Antibody Fv variants against ribosomal protein bL28B

Target, large ribosomal subunit protein bL28B of Streptomyces coelicolor: MSAHCMLTGARPGFGNRISHSHRRTSRRFDPNIQTKRYWLPSENRHVRLRLSTKGIRTVDSIGVEAAVARIRARGVRI

Starting Fv: VH: QVQLVQSGAEVKKPGASVKVSCKASGYTFDDSFINWVRQAPGQGLEWMGEIIIDLNLTYYDEKFQGRVTMTRDTSISTAYMELSRLRSDDTAVYYCARAPYSKYYSMDYWGQGTTVTVSS VL: DIQMTQSPSFLSASVGDRVTITCRASQSVLSYLAWYQQKPEKAPKRLIYKASTLQSGVPSRFSGSGSGTEFTLTISSLQPEDFATYYCQQTLGVSLTFGQGTKLEIK

Predicted complex (target, then binder):
């Protein structure tokens, strides 16, 4: 099951934490994981990246080539 | 208007740690990356790592992996770089530099630099 | 890591000269390249990003070109304020490595 953002490792969040603390945990909740298709010029192919909303924003900022390098550095196959 | 103000100079002994702060103003801190770059006396620029502020996600150059920690406190718009197990060749000026979320990623604003001297 | 090599390391030139500084990458970085200027005891300043796009406020005598593995920074008519050290940086890899720098001095 690949419900994680490939760039950050973040998963789609539940609305409530499991903790019984009055304080919310510092965990981040990202919106839905989406699959977005990118052209990867260095490899002359399209790639599909599973990304949170923040992940998409990051990829669009740093560029797909730089993002793929980071995803692969985490050990994720593309 | 964008400004990055770093903490003051530090003198350290080998084996110690140093933590440099970088306070940002004039823009939305969470909508940026903070990079740390050092420059030894008479030498070139050396990239150490970055932190994606909104995500609290870090990437370090392999040379510093295991010795560097980059953090931030969004409530005071401040980024930090901590370097441990200092040695004399860590003597350098340490810069923080902003990269904004944009289609043209690179470091557009730089702090004034923090001199760290490691002497035995 | 992607290694960046600048040439020359040191350049002596006169006001009014046209100067060219070259940066070579150990593997293709496409157009993920920036150029910075640094004056003594000052932080670097971005001149060019995406290989050829001039930063707002930078004089038009500066230009960048290239893609892939070879890039150039050109100053078409050197001014007194241009004597500085110049760095290229690739922004494709995980490590955002700089070239070793080119020191431009007045002849």
């Amino acid at each position: 099951m690949s419900a994680h953002c490939m760039l950050t490792g973040a998963r789609p969040g539940f609305g409530n934490r499991i903790s019984h603390s009055h304080r919310r945990t510092s965990r981040r909740f990202d919106p839905n994981i989406q699959t977005k298709r990118y052209w990867l010029p260095s490899e002359n192919r399209h790639v599909r990246l599973r990304l949170s909303t923040k992940g998409i924003r990051t990829v669009d900022s740093i560029g797909v080539e730089a993002a793929v390098a980071r995803i692969r550095a985490r050990g994720v196959r593309i | 208007q964008v400004q990055l103000v770093q903490s003051g100079a530090e003198v350290k002994k080998p084996g110690a740690s140093v933590k440099v702060s970088c306070k940002a103003s004039g823009y939305t801190f969470d909508d940026s990356f903070i990079n740390w770059v050092r420059q030894a006396p008479g030498q070139g620029l050396e990239w150490m790592g970055e932190i994606i502020i909104d995500l609290n996600l870090t990437y370090y150059d392999e040379k510093f992996q295991g010795r560097v920690t980059m953090t931030r406190d969004t409530s005071i718009s401040t980024a930090y770089m901590e370097l441990s197990r200092l040695r004399s060749d860590d003597t350098a000026v340490y810069y923080c530099a902003r990269a904004p979320y944009s289609k043209y990623y690179s470091m557009d604003y730089w702090g004034q630099g923090t001199t760290v001297t490691v002497s035995s | 890591d992607i290694q960046m090599t600048q040439s020359p390391s040191f350049l002596s030139a006169s006001v009014g000269d046209r100067v060219t500084i070259t940066c070579r990458a150990s593997q293709s970085v496409l157009s993920y390249l920036a150029w910075y200027q640094q004056k003594p005891e000052k932080a670097p300043k971005r001149l060019i990003y995406k290989a050829s796009t001039l930063q707002s406020g930078v004089p038009s005598r500066f230009s960048g070109s290239g893609s892939g593995t070879e890039f150039t920074l050109t100053i078409s008519s050197l001014q007194p304020e241009d004597f500085a050290t110049y760095y290229c940086q690739q922004t494709l890899g995980v490590s955002l490595t700089f070239g070793q720098g080119t020191k431009l001095e007045i002849k």

The site is mostly helical, comprising target L7, T8 and the stretch from K54 to R74. Basic K54, R57, R70 and R74 lie among uncharged residues such as T58, S61 and I62. Binder residues are labelled heavy or light, unlabelled residues are the target's, and numbering is sequential along each chain.

All structures and binding effects here are inferred by computation, not observed. Each mutant is built on and compared with the parent sequence, the best design so far, and its mutations carry forward only if it ranks better.

1. Light Y32→V shrinks a CDR-L1 residue that rests against G63 and E65. The mutant ranks worse. Valine makes no lasting contact, and across the interface heavy D54 loses its salt bridge to K54. The short side chain probably cannot span the gap that the ring fills.

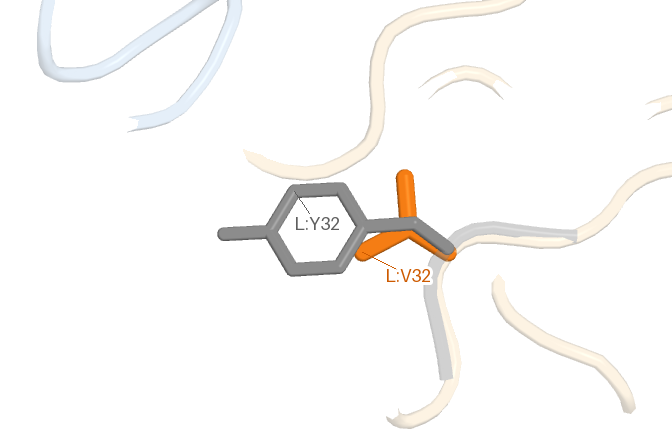
Light Y32→V with the old binder laid onto the new pose, the old side chain gray and the new orange; target residues, blue in close-ups, are too distant to appear here. In every panel, a dashed line is a polar contact in that particular model; the description keeps to bonds found in a majority of the models.

2. Heavy I52→T, L55→I and Y101→F come together. In CDR-H2, heavy I52 grazes target T58 and heavy L55 lies on T8 and K54; in CDR-H3, heavy Y101 covers target R57, T58 and S61. The result is a predicted loss. The first two positions keep their partners, but phenylalanine holds only R57, and heavy D54 parts from K54. Isoleucine's branch near the backbone may disturb its neighbour, though no mutation is isolated.

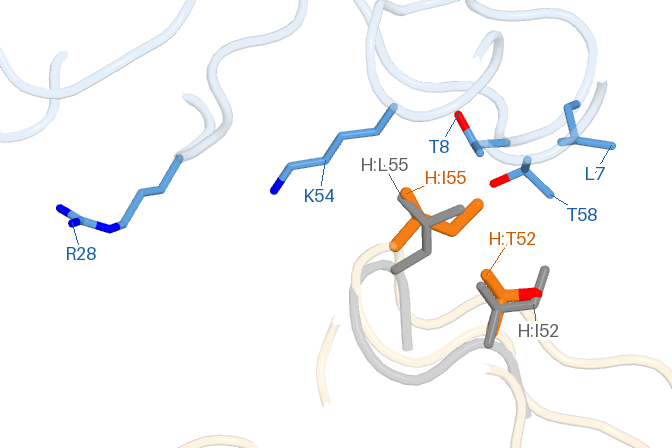
Heavy L55→I and I52→T beside target L7, T8, R28, K54 and T58.

3. Heavy L55→M alone replaces the leucine on T8 and K54. This gives a predicted gain and becomes the parent sequence. Methionine lies against L7, K54 and G55, heavy L57 adds contacts with L7 and R74, and heavy D54 trades its K54 salt bridge for a backbone hydrogen bond. A flexible, unbranched chain seems to fit between these helical segments and let the loop settle.

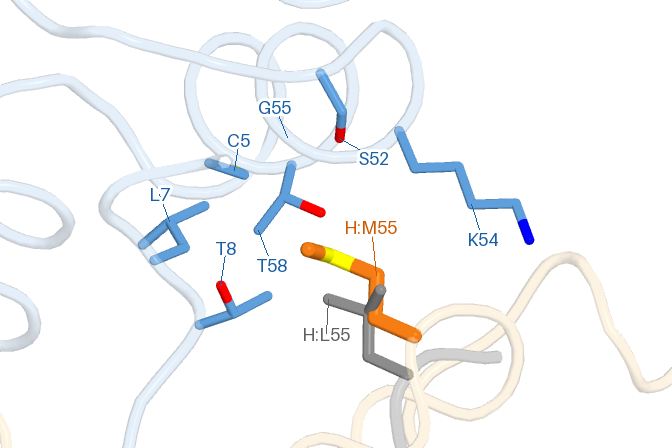
Heavy L55→M among target L7, T8, K54 and G55.

4. Heavy M55→D, L57→D and T58→E put three acids into CDR-H2. The methionine touches L7, K54 and G55, the leucine touches L7 and R74, and the threonine's backbone bonds to R74. The mutant ranks far worse, and no reliable pose emerges. Despite the basic residues nearby, the surface around L7 probably needs nonpolar cover, and carboxylates are costly to bury.

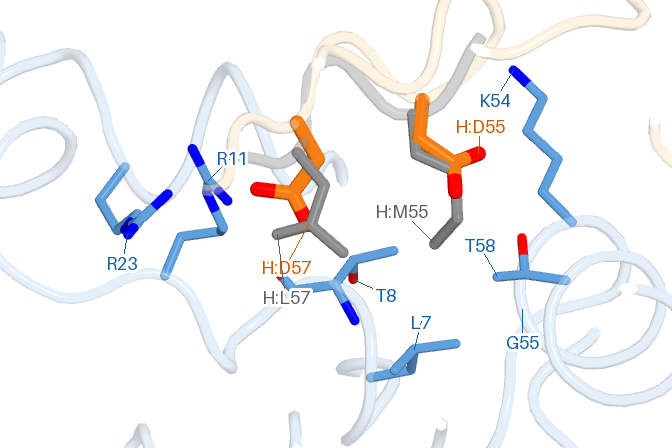
Heavy M55→D and L57→D near target L7, T8, K54 and G55.

5. Heavy Y101→F removes the hydroxyl from the ring lying on target R57 and T58. The ranking is essentially unchanged. Phenylalanine keeps both contacts and adds S61, suggesting that the ring does the work and the hydroxyl is dispensable.

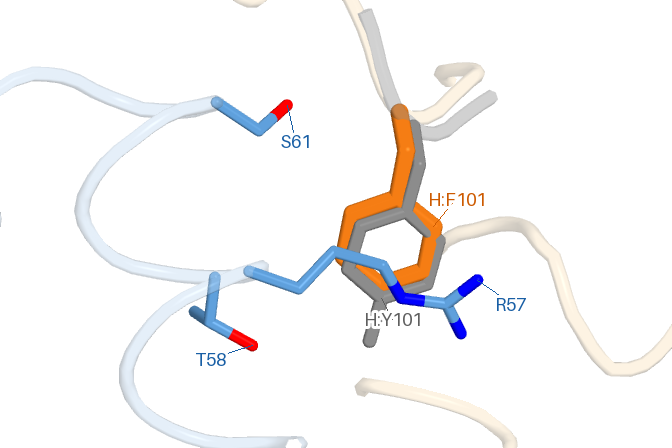
Heavy Y101→F with target R57, T58 and S61.

6. Heavy N56→D and Y101→T accompany light V94→E. The asparagine has no stable partner, the tyrosine covers target R57 and T58, and the CDR-L3 valine sits on A69 and R70. A large predicted loss follows, with the binder's placement uncertain. Removing the ring or bringing charge to a nonpolar contact could each be responsible.

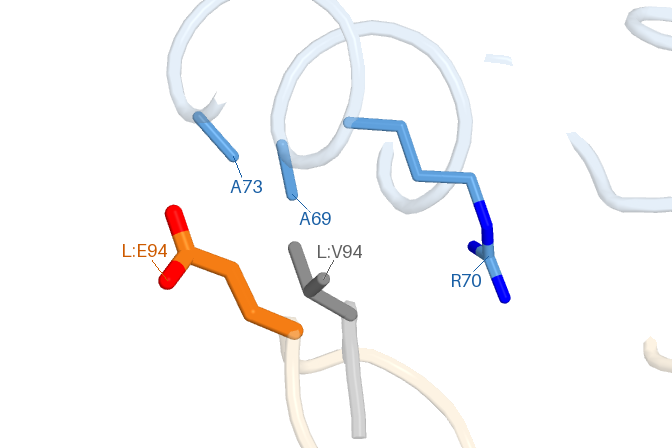
Light V94→E near target A69, R70 and A73.

7. Heavy D31→S and Y59→W join light L92→W. Heavy D31 in CDR-H1 forms a salt bridge with R57, and light L92 leans on E65. Heavy Y59 lies against R70 and R74, hydrogen-bonding to R74 and the L7 backbone. This mutant ranks far worse and has no dependable pose. It deletes a charge pair and a bonding hydroxyl while adding two bulky rings, any of which might matter.

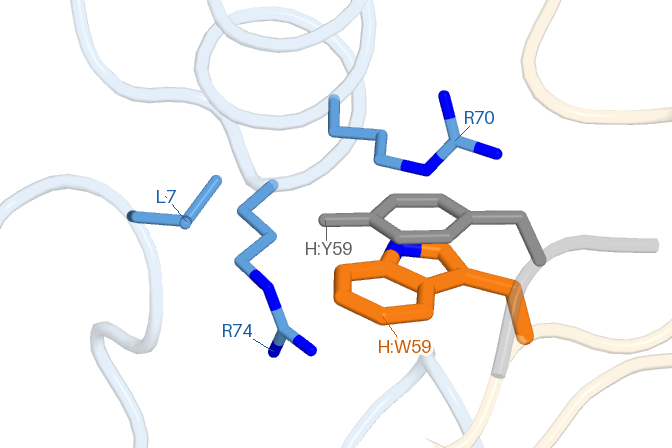
Heavy Y59→W with target L7, R70 and R74.

8. Heavy D31→E, N56→Y and Y105→Q alter, respectively, the R57 salt bridge, a position free of the target, and a CDR-H3 ring on I62. The outcome is a predicted loss. Glutamate still pairs with R57 and glutamine still meets I62, while the new tyrosine finds no partner. Heavy D54, however, loses its own bridge to R57. The longer acid may displace that arginine, or glutamine may cover I62 less well.

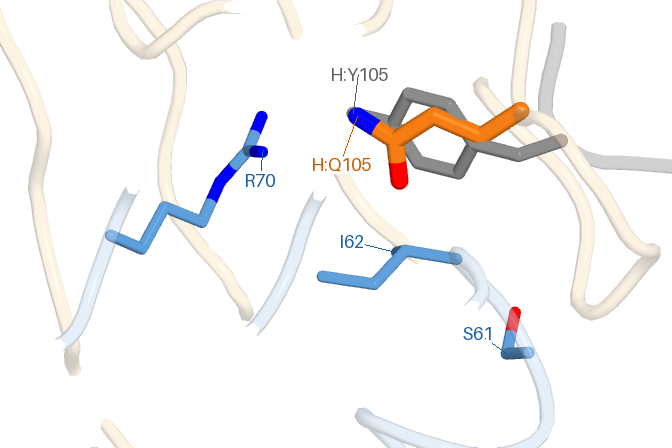
Heavy Y105→Q beside target S61, I62 and R70.

9. Heavy Y59→D comes with light L30→Y and V94→E. The old tyrosine engages L7, R70 and R74, the leucine only brushes E65, and the valine touches A69 and R70. The predicted loss is large, and the complex cannot be modelled with confidence. Both acids replace side chains lying against R70, so charge attraction apparently does not make up for lost packing.

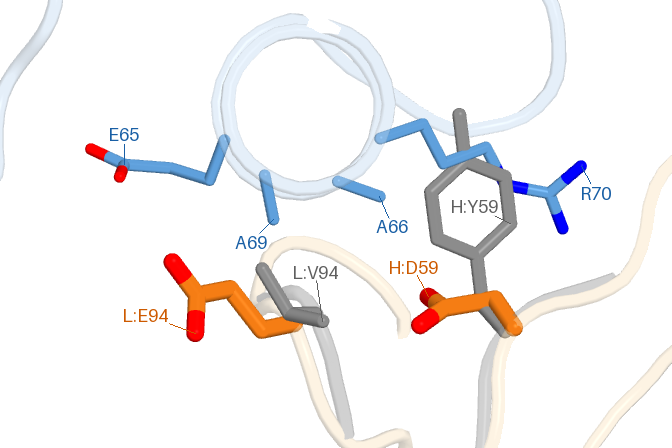
Light V94→E and heavy Y59→D, with the old binder laid onto the new pose, near target E65, A66, A69 and R70.

10. Heavy T58→I and Y101→F are combined with light V94→A. The threonine bonds to R74 through its backbone, the tyrosine covers target R57 and T58, and the valine meets A69 and R70. The mutant ranks level with the parent sequence. Isoleucine preserves the backbone bond, phenylalanine adds S61, and alanine just reaches R70 and A73. A new hydrogen bond from heavy Y105 to R70 may offset the lighter packing.

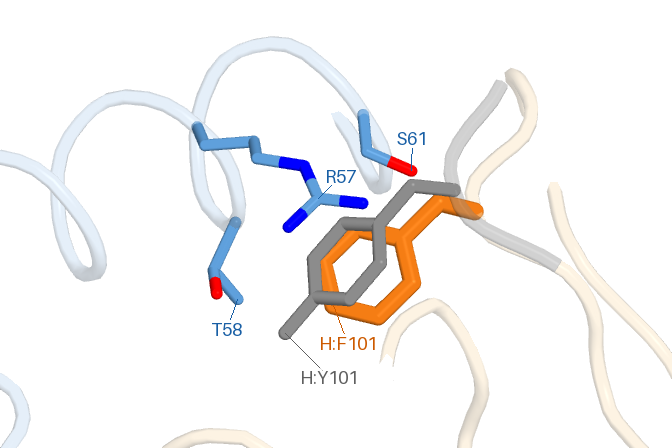
Heavy Y101→F against target R57, T58 and S61.

11. Heavy T58→I and Y101→F return, now with heavy M55→I, which replaces the methionine on L7, K54 and G55. This combination ranks worse. Heavy I55 shifts to T8 and K54, heavy D54 loses its hold on K54, and heavy I58 makes no bond to R74. Since the other two mutations are tolerated in mutant 10, losing methionine is the likeliest cause.

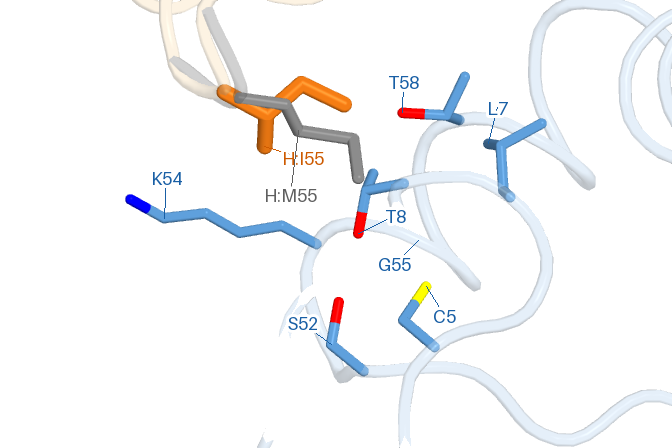
Heavy M55→I among target L7, T8, K54 and G55.

12. Heavy T58→L changes a residue whose contact is a backbone bond to R74. Neither gain nor loss is predicted. That bond disappears, while light L30 picks up S42 and light Y32 bonds to the E65 backbone. Either the R74 bond contributes little or the light chain compensates.

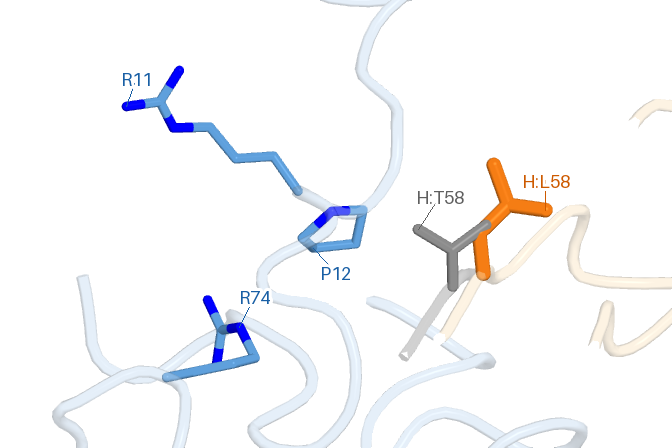
Heavy T58→L near target R11, P12 and R74.

13. Heavy M55→L and N56→S are paired with light Q55→D in CDR-L2. Of the old residues, only the methionine holds the target, at L7, K54 and G55. The mutant shows a predicted loss. Leucine returns to T8 and K54, heavy L57 lets go of L7 and R74, and the other two new residues stay out of contact. This largely reverses mutant 3, again pointing to methionine's fit.

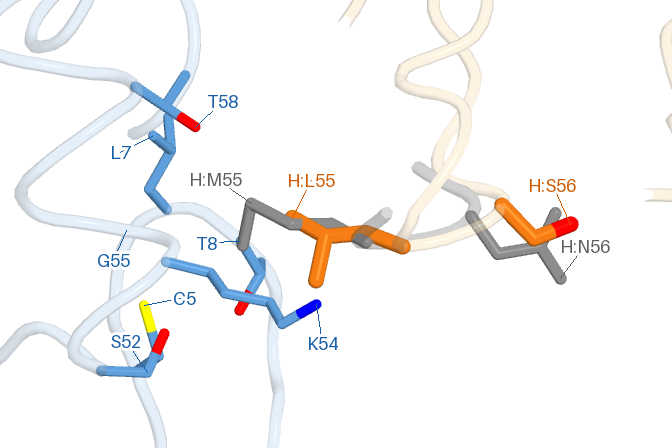
Heavy M55→L and N56→S with target L7, T8, K54 and G55.

14. Heavy T58→Q and Y101→Q come with light V94→Y. The old residues contact, in turn, target R74, target R57 and T58, and target A69 and R70. The mutant ranks far worse, leaving no trustworthy contacts to read. As in mutant 6, heavy position 101 loses its ring and light position 94 grows, and the two effects cannot be separated.

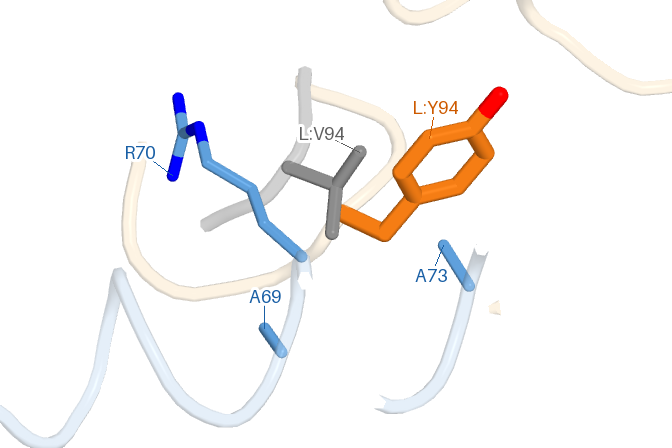
Light V94→Y beside target A69, R70 and A73.

15. Heavy T58→Y and Y101→Q join light L30→R, changing the residue bonded to R74, the ring on target R57 and T58, and a glancing contact with E65. The result is a large predicted loss with no well-defined pose. Light V94 is intact this time, which strengthens the suspicion that the ring at heavy 101 matters.

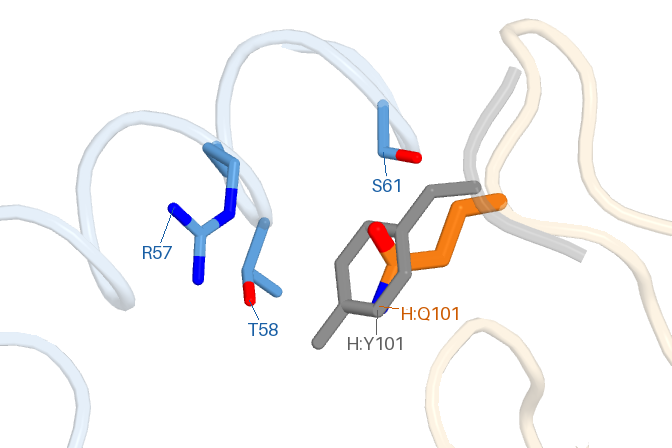
Heavy Y101→Q with target R57, T58 and S61.

16. Heavy T58→Y alone replaces the threonine whose backbone bonds to R74. It ranks worse. Tyrosine reaches G15, N16 and R17 outside the site and bonds to the R17 backbone, while heavy M55 loses G55 and heavy Y59 loses its bond to L7. The new contacts seem to draw CDR-H2 out of place. The drop is smaller than in mutant 15, implying that the other mutations there add harm.

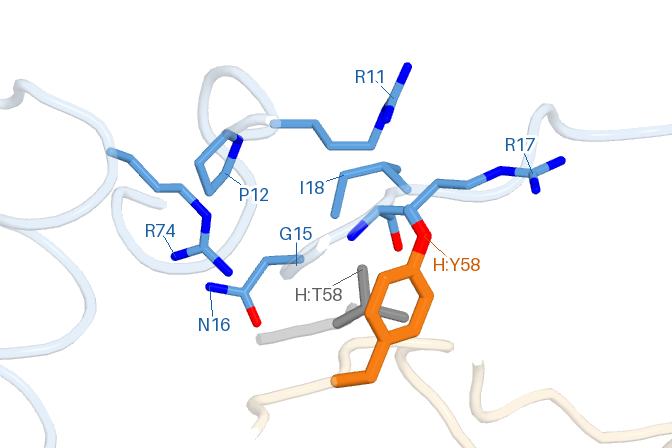
Heavy T58→Y near target G15, N16, R17 and R74.

17. Heavy D31→Q accompanies light Y32→S and L92→Y. The aspartate pairs with R57, the tyrosine lies on G63, and the leucine meets E65. The mutant ranks far worse, and its binding geometry is unresolved. Shrinking light Y32 is already unfavorable in mutant 1, and removing a charged partner of R57 plausibly compounds it.

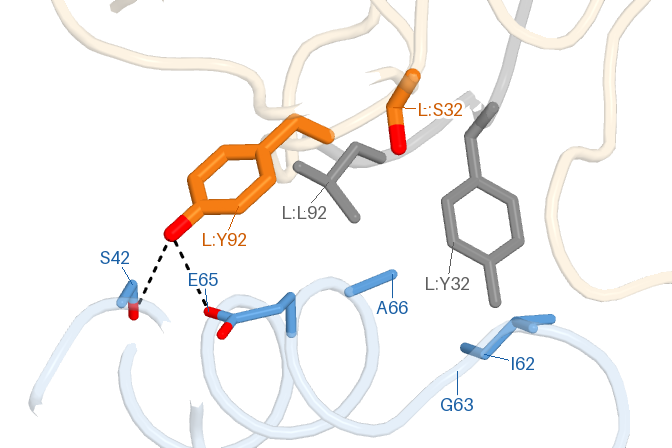
Light L92→Y and Y32→S with target I62, G63, E65 and A66.

18. Heavy Y104→H is combined with light T91→S and V94→A. The CDR-H3 tyrosine has no persistent contact, the threonine grazes A66, and the valine rests on A69 and R70. This is a predicted gain, and all three enter the parent sequence. The new contacts are faint: histidine with S61, serine with A66 and R70, and alanine with A69, R70 and A73. They do not explain the gain, although smaller side chains may ease the approach to the helix.

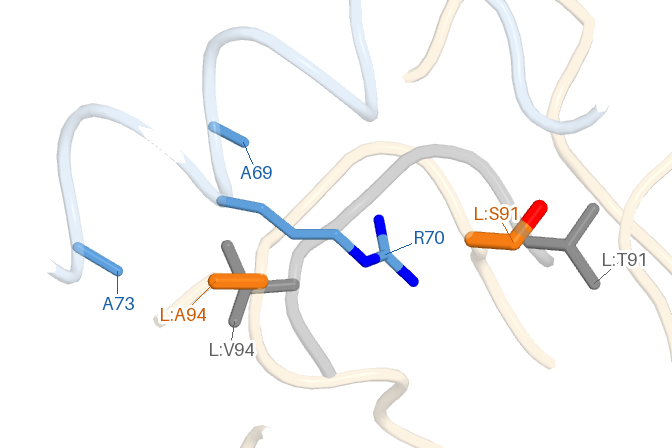
Light V94→A and T91→S beside target A69, R70 and A73.

19. Heavy T58→V, A99→I and Y101→F come together. The threonine's backbone bonds to R74, the CDR-H3 alanine has no regular partner, and the tyrosine now touches only R57. The mutant ranks slightly better and is kept. Valine retains the bond, isoleucine stays off the target, and phenylalanine covers R57 and S61. Heavy Y59 gains a hydrogen bond to R74, and heavy Y105 meets A66 and bonds to R70. Heavy I99 might brace its loop, but no single mutation can be credited.

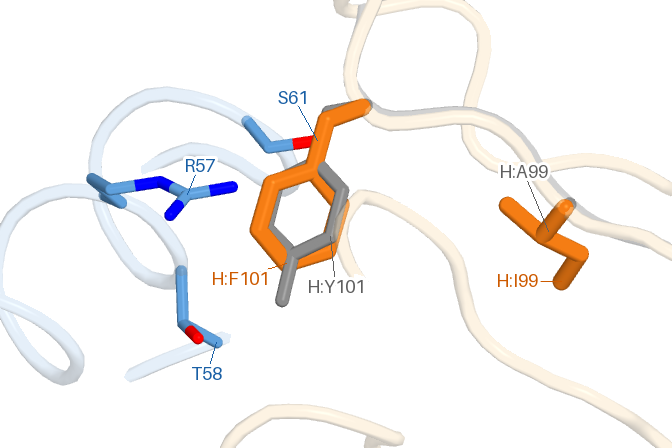
Heavy Y101→F and A99→I with target R57, T58 and S61.

Mutant 19 is the best design overall: VH: QVQLVQSGAEVKKPGASVKVSCKASGYTFDDSFINWVRQAPGQGLEWMGEIIIDMNLVYYDEKFQGRVTMTRDTSISTAYMELSRLRSDDTAVYYCARIPFSKHYSMDYWGQGTTVTVSS VL: DIQMTQSPSFLSASVGDRVTITCRASQSVLSYLAWYQQKPEKAPKRLIYKASTLQSGVPSRFSGSGSGTEFTLTISSLQPEDFATYYCQQSLGASLTFGQGTKLEIK

It carries heavy L55→M, T58→V, A99→I, Y101→F and Y104→H, with light T91→S and V94→A. It ranks far better than the starting Fv, and its interface is predicted with moderate confidence.

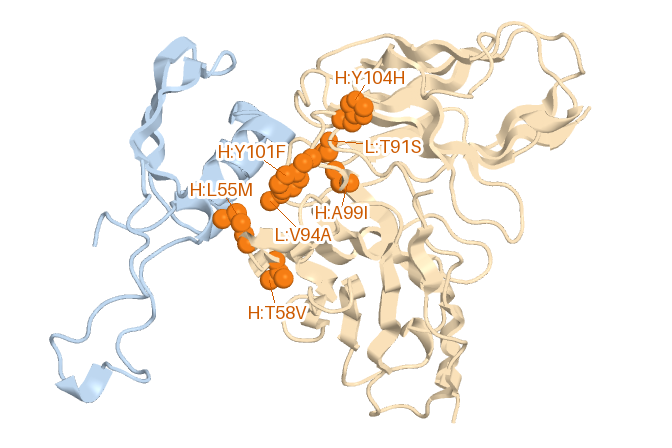
The whole final complex, target pale blue and binder pale orange, with side chains that differ from the start as orange spheres.

Against this target, the predictions favor nonpolar and aromatic packing flanked by a few well-placed acids. The clearest preference is methionine at heavy 55, which reaches L7 and G55 where leucine and isoleucine do not. Heavy L57 and Y59 extend that surface to R74, and heavy F33 and Y105 and light Y32 gather around I62. Heavy 101 appears to need a ring against R57, with tyrosine and phenylalanine about equal. Heavy D31 and D54 pair with R57, and heavy E50 with R70, which also takes hydrogen bonds from the CDR-L3 backbone. Small residues suit light 91 and 94, though that evidence comes from combined mutations, and heavy 58 accepts threonine or an aliphatic side chain.

The predictions disfavor shrinking light Y32 and placing tyrosine at heavy 58. Combined mutants also argue against glutamate or tyrosine at light 94, threonine or glutamine at heavy 101, and acids in place of the packing residues of CDR-H2, however basic the neighbouring target surface is.